Scientist: The surface this binder covers is a patch of helices, loops and a strand on a bacterial YbaK/aminoacyl-tRNA synthetase-associated domain-containing protein.

The target sequence is: MILERIRELLTTHELPFCELHHPPTRTSRDSARERGEPLEIGGKALLIKVDDRFALFVLSAARRLDSKALRRSVGARKSRFATPEELAALTGGLVPGSVPPFGEPILPFPLIADASVLANARIAFNAGSLTDSIVLATADWAKVARPRVLEFTTTP

The starting minibinder, of 74 residues, is: MKKSKEFRKTAERFHKLIESAAEKGPSKALSLLILLYQLFRKMAKKGELNDKKYKKFERALKKLQKKLEKAKKQ

Predicted complex (target, then binder):
């Protein structure tokens, strides 16, 4: 479902991409290993509640979320991760680690990307499952995902 | 490497233009902005940004901004 919608979006815009099928991956390091790609190009999409609203935040898998910087960048007083239950309810059944870096119309949230994502030439992500990855040029991803760009991460 | 103020100012200008260009849909200007941003970040990491380089990036950004203001998107 989600994977098919992403394929359609990329194909309609004639954007080249690689699709990989692999055993389930639950960590960014496992995903990088199974894809045969550097950890850095992994795009980790996190559903985060900022004050009273949810938004989708994407960062390089090689970086760490900086909660204070995140709140400052969006002008929020409070932030927390969505629970697995909230994620499933709001996305029609996605589990942690399966969330693709796409907001509307794929997922019903604003999409915010950390500058680290745009600094990489390619982005790799789980496309609505723990067993399916997509890799494509970051510039092509941005054409269809249309993120807001902020700085909300730090180095480990 | 330049002070974080000048880097931050130019990075923010990149981010705003990329967001604006992306909102208008796929375009060659968006692709070029992202490639230019990648170069900018690479040079910053290597400590290769100086006043002359910042001016070059600012000039390129001004040109791309004008194209985005005039152009149809796609």
């Amino acid at each position: 479902m989600i994977l098919e919608r992403i394929r359609e979006l990329l194909t309609t815009h004639e954007l080249p991409f690689c699709e990989l099928h692999h055993p389930p991956t639950r960590t960014s390091r496992d995903s990088a290993r199974e894809r045969g790609e550097p950890l850095e190009i992994g795009g980790k999409a996190l559903l985060i509640k900022v004050d009273d609203r949810f938004a989708l935040f994407v960062l390089s898998a090689a970086r760490r979320l900086d909660s204070k910087a995140l709140r400052r960048s969006v002008g929020a007083r409070k932030s927390r991760f969505a629970t697995p239950e909230e994620l499933a309810a709001l996305t029609g059944g996605l589990v942690p680690g399966s969330v693709p870096p796409f907001g509307e119309p794929i997922l019903p949230f604003p999409l915010i990307a950390d500058a680290s994502v745009l600094a990489n030439a390619r982005i790799a992500f789980n496309a609505g499952s723990l067993t399916d990855s997509i890799v494509l040029a970051t510039a092509d991803w941005a054409k269809v995902a249309r993120p807001r760009v902020l700085e909300f991460t730090t180095t480990p | 490497m330049k002070k974080s103020k000048e880097f931050r100012k130019t990075a923010e200008r990149f981010h705003k233009l990329i967001e604006s260009a992306a909102e208008k849909g796929p375009s060659k200007a968006l692709s070029l902005l992202i490639l230019l941003y990648q170069l900018f970040r690479k040079m910053a990491k290597k400590g290769e940004l100086n006043d002359k380089k910042y001016k070059k990036f600012e000039r390129a950004l001004k040109k791309l901004q004008k194209k985005l203001e005039k152009a149809k998107k796609q």

How do they meet?

Colleague: The binder's first helix lies against target L118 and the stretch from R146 to E151. Its second covers target L118 to N120, A139 and K143. All structures and outcomes here are computed, not measured.

Scientist: Each mutant is built on the incumbent, the best binder so far, and compared with it. Would you expect H15→L to destabilise the complex?

Colleague: Yes, it is likely much less stable. H15, in the first helix, rests against target V149 and E151. With leucine, no reliable pose emerges, so the histidine's polar ring may suit that acidic neighbour better.

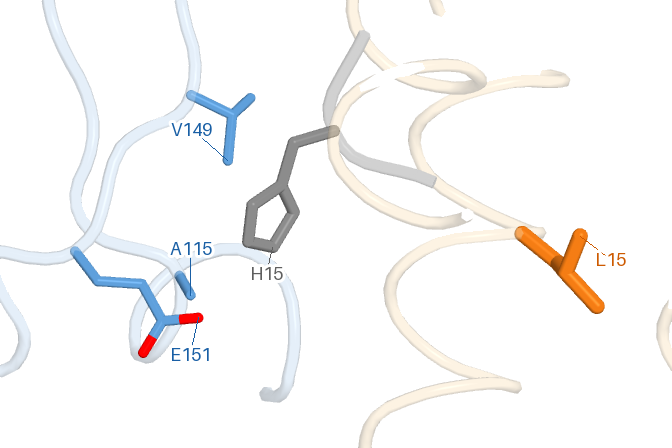
H15→L laid onto the earlier pose, with the old side chain gray, the new one orange, and target A115, V149 and E151 blue. Only one of the repeated predictions is pictured each time, with dashes for its possible hydrogen bonds; some don't hold up in repeat predictions, and the text doesn't count them.

Scientist: Can I order A22→I + S31→T without worrying about losing binding?

Colleague: Yes, predicted binding improves, making this the incumbent. In the first helix, A22 only touches target R146, whereas I22 also reaches P147 and hydrogen-bonds to R146 through its backbone. In the second, T31 keeps serine's hydrogen bond to target K143. Binder E19 also gains a hydrogen bond to the target's V149 backbone. Fuller packing may help, but neither edit is tested alone.

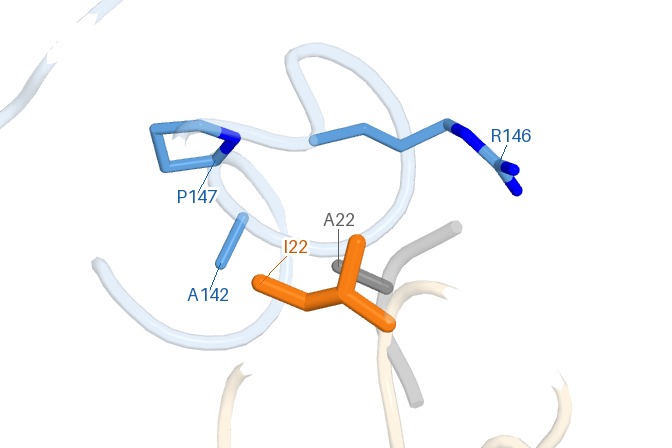
A22→I beside target A142, R146 and P147.

Scientist: Would you expect I18→D + E19→D to help the binder engage?

Colleague: No, I expect it to hinder engagement severely. I18 sits against target L118, while E19 touches R148 and bonds to V149. The mutant has no dependable pose. Charge beside a leucine and a shorter reach at position 19 could both contribute.

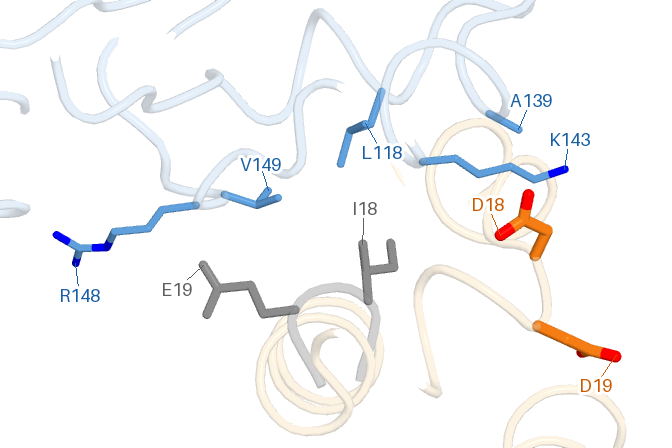
I18→D + E19→D laid onto the earlier pose, near target L118, R148 and V149.

Scientist: Would H15→N + L30→F destabilise the complex?

Colleague: Yes, the predicted loss is large. N15 hydrogen-bonds to target E151 but gives up histidine's packing against A115, V149 and E151. F30, in the second helix, touches target A142 and K143 as leucine does. Binder E19 trades its V149 bond for a salt bridge to target R148. Either edit could be costly.

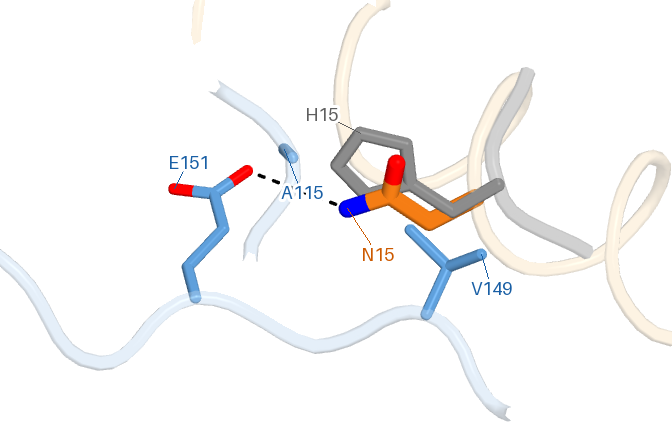
H15→N beside target A115, V149 and E151.

Scientist: Can I order L30→T + Q38→L without losing binding?

Colleague: No, predicted binding drops sharply, and the mutant cannot be placed with confidence. Q38, in the second helix, hydrogen-bonds to the target backbone at L118 and N120, which leucine's side chain cannot do. Threonine may also cover target A142 and K143 less well.

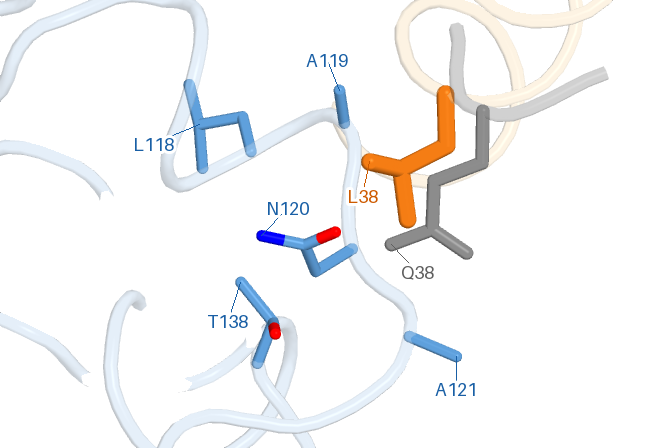
Q38→L beside target L118, A119 and N120.

Scientist: Would S27→Q help engagement?

Colleague: No, modelled engagement is about the same, so the incumbent stays. Both residues lean on target K143 from the start of the second helix, and the extra length seems to add little.

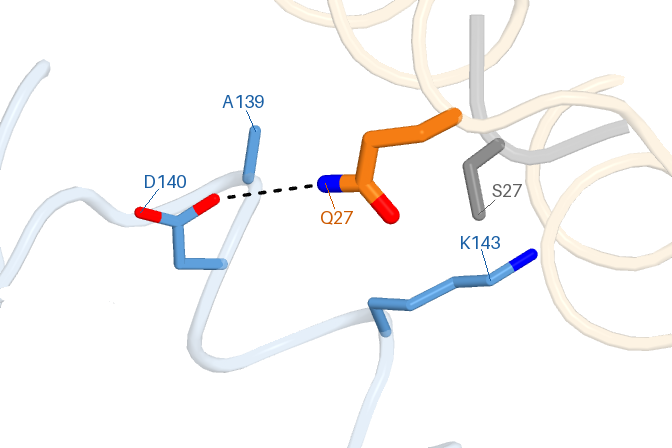
S27→Q beside target A139, D140 and K143.

Scientist: Would you expect A11→H + S27→V to destabilise the complex?

Colleague: Yes, I expect it to, greatly. A11, in the first helix, has no steady partner, while H11 hydrogen-bonds to target E151. V27 still touches target K143. However, binder H15, E19 and L30 lose packing against target A115, R148 and A142 respectively, which may outweigh the new bond.

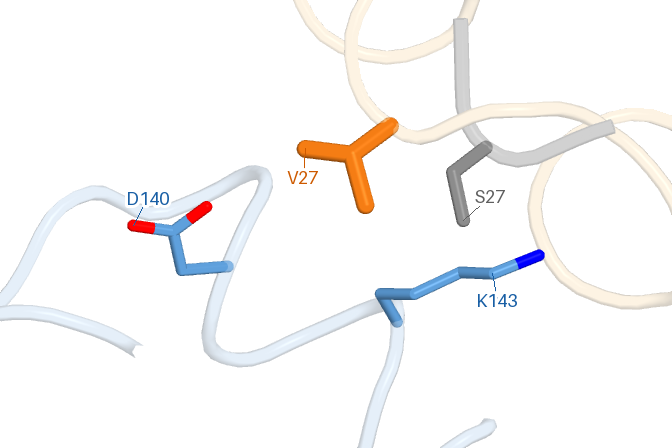
S27→V beside target D140 and K143.

Scientist: Can I order L30→F alone and keep the binding?

Colleague: No, predicted binding drops. The ring keeps leucine's partners, target A142 and K143, but binder S27 loses K143, and E19 again swaps its V149 bond for the R148 salt bridge. The extra bulk may shift the binder.

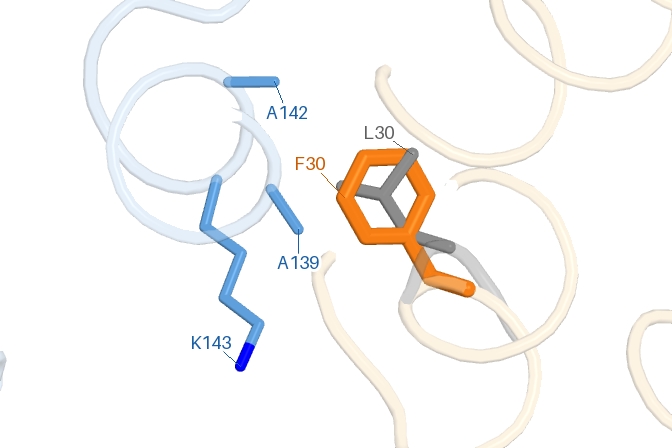
L30→F beside target A139, A142 and K143.

Scientist: Would A11→I + L30→Y help the binder engage?

Colleague: No, predicted engagement is far poorer. Isoleucine enlarges a position with no steady contact, and tyrosine replaces the leucine against target A142 and K143. Another ring may fit badly there, but without a trustworthy pose the cause stays open.

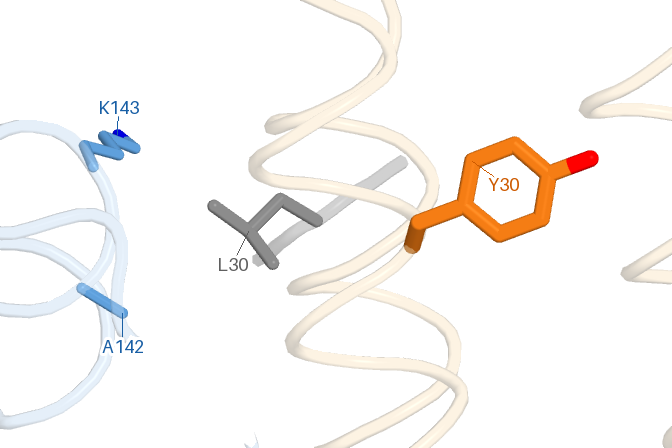
L30→Y laid onto the earlier pose, near target A142 and K143.

Scientist: Would L30→I + Q38→F destabilise the complex?

Colleague: Yes, computed stability falls steeply. I30 keeps target K143 but loses A142. F38 still lies against target A119 and N120, but both of glutamine's bonds to the backbone disappear. Either loss could matter.

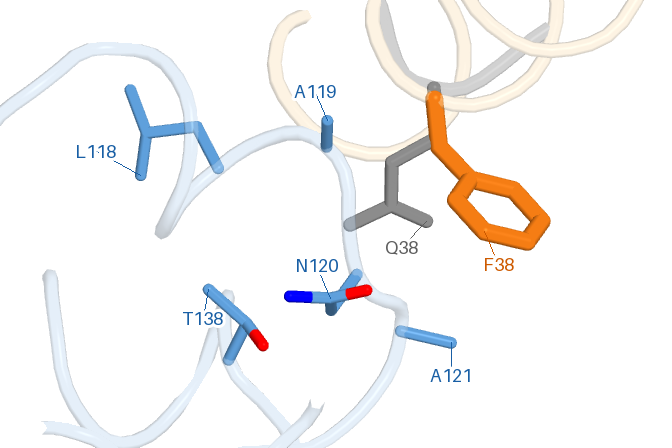
Q38→F beside target L118, A119 and N120.

Scientist: Can I order E19→N without worrying about binding?

Colleague: Yes, predicted binding improves greatly, and this becomes the incumbent. N19 keeps the packing and backbone hydrogen bond at target V149 while letting go of R148. A short, neutral amide may suit this strand better, since it can both donate and accept hydrogen bonds.

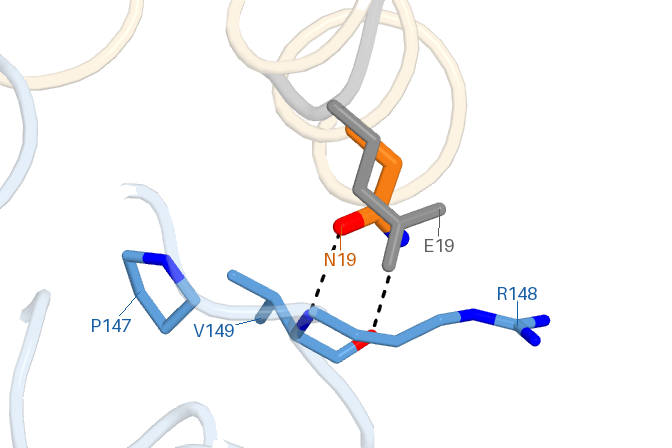
E19→N beside target P147, R148 and V149.

Scientist: Would you expect K24→G + R41→M to help engagement?

Colleague: Yes, it is predicted to help, and both edits carry forward. M41, in the second helix, keeps arginine's contact with target A119 while removing a positive charge near target R63. Relief of repulsion is plausible. Binder loop position 24 has no steady contact before or after, but glycine could contribute by easing the turn.

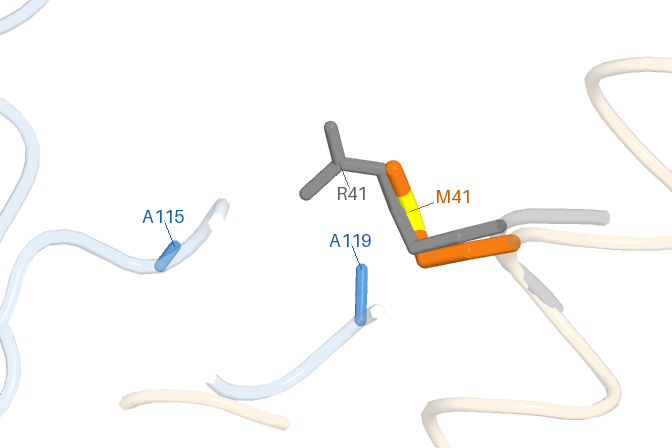
R41→M beside target A115 and A119.

Scientist: Would A11→F + G25→R destabilise the complex?

Colleague: Yes, modelled stability falls. F11 gains packing against target E151, while loop position 25 only grazes target R146 as either residue. Binder G24 and Y37 even gain hydrogen bonds, so the contacts don't explain the decline.

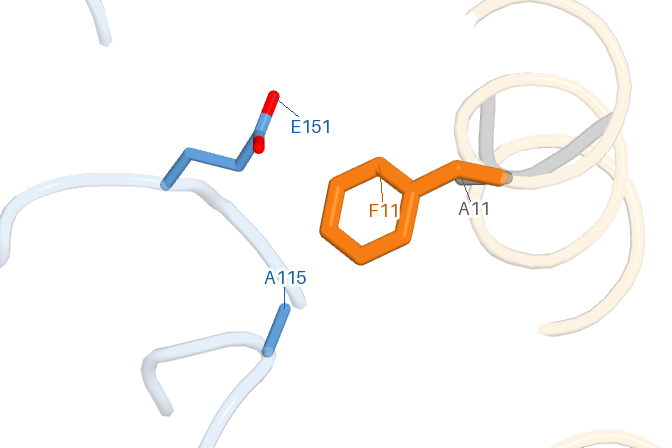
A11→F beside target A115 and E151.

Scientist: Can I order N19→Y without losing binding?

Colleague: No, expect a large drop. Tyrosine lies against target R148 and gives up both the packing and the backbone bond at V149, which suggests that this attachment matters.

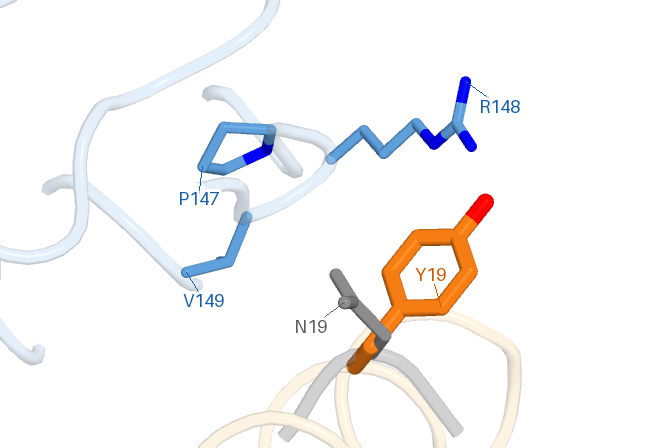
N19→Y beside target P147, R148 and V149.

Scientist: Would Q38→M help the binder engage?

Colleague: No, it is predicted to hinder engagement. Methionine keeps target A119 and N120 and adds A121, but loses the backbone bonds to L118 and N120. Extra packing apparently cannot replace them.

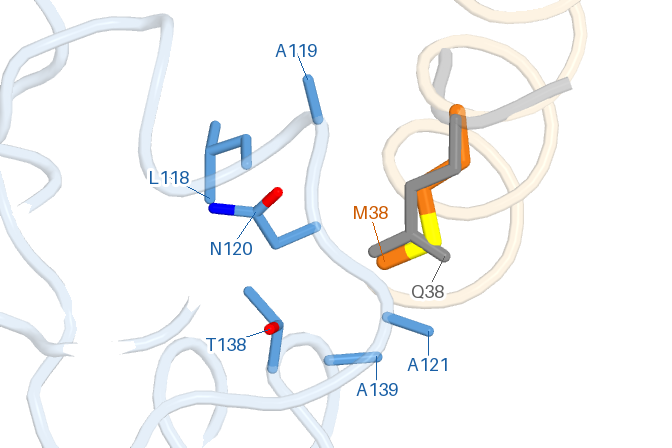
Q38→M beside target L118, A119, N120 and A121.

Scientist: Would you expect A11→F + S27→N to destabilise the complex?

Colleague: No, predicted stability stays about level, and the incumbent remains. N27 keeps target K143 and adds a hydrogen bond to R146. F11 gains target E151, but binder H15 loses it, and binder E12 brings a like charge close to it. Gains and costs may cancel.

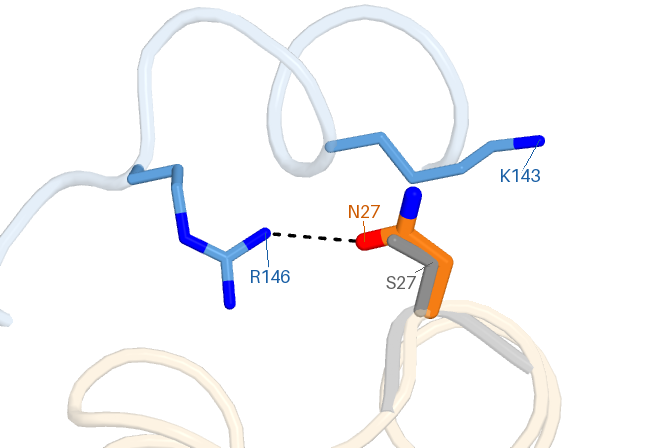
S27→N beside target K143 and R146.

Scientist: Which design comes out best overall?

Colleague: The one carrying E19→N + A22→I + K24→G + S31→T + R41→M. It is predicted to bind far better than the start, with a confidently modelled interface.

Its sequence is: MKKSKEFRKTAERFHKLINSAIEGGPSKALTLLILLYQLFMKMAKKGELNDKKYKKFERALKKLQKKLEKAKKQ

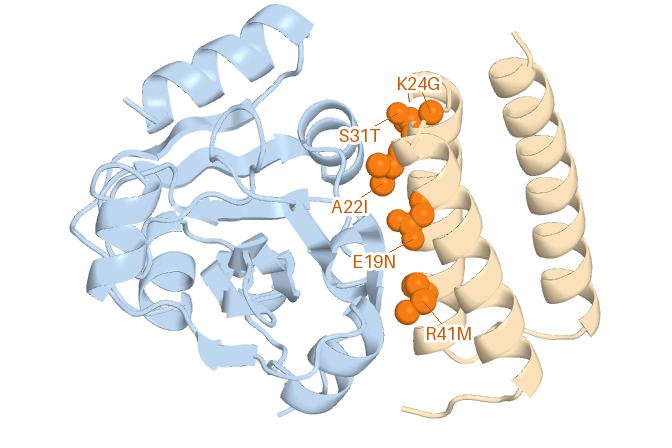
The whole final complex, with the target pale blue, the binder pale orange, and side chains that differ from the start as orange spheres.

Scientist: So what does this target want from a binder?

Colleague: The predictions favor amides that hydrogen-bond to the target's backbone: binder N19 at V149, and binder Q38 at L118 and N120. They also favor histidine at binder position 15, against target A115 and E151, and leucine at 30, against A142. Single edits support all four choices.

Around these, binder I18, I34 and Y37 cover target L118, A139 and A119, though their individual worth is untested. Paired edits suggest isoleucine at 22, against target R146 and P147, and an uncharged side chain such as methionine at 41, near target R63. Binder position 27 appears to tolerate several neutral polar residues.

The predictions discourage aromatic rings at 19 or 30, hydrophobic replacements at 15 or 38, and aspartates at 18 and 19 together. Added contacts alone are a poor guide, especially when they cost a hydrogen bond to the target's backbone.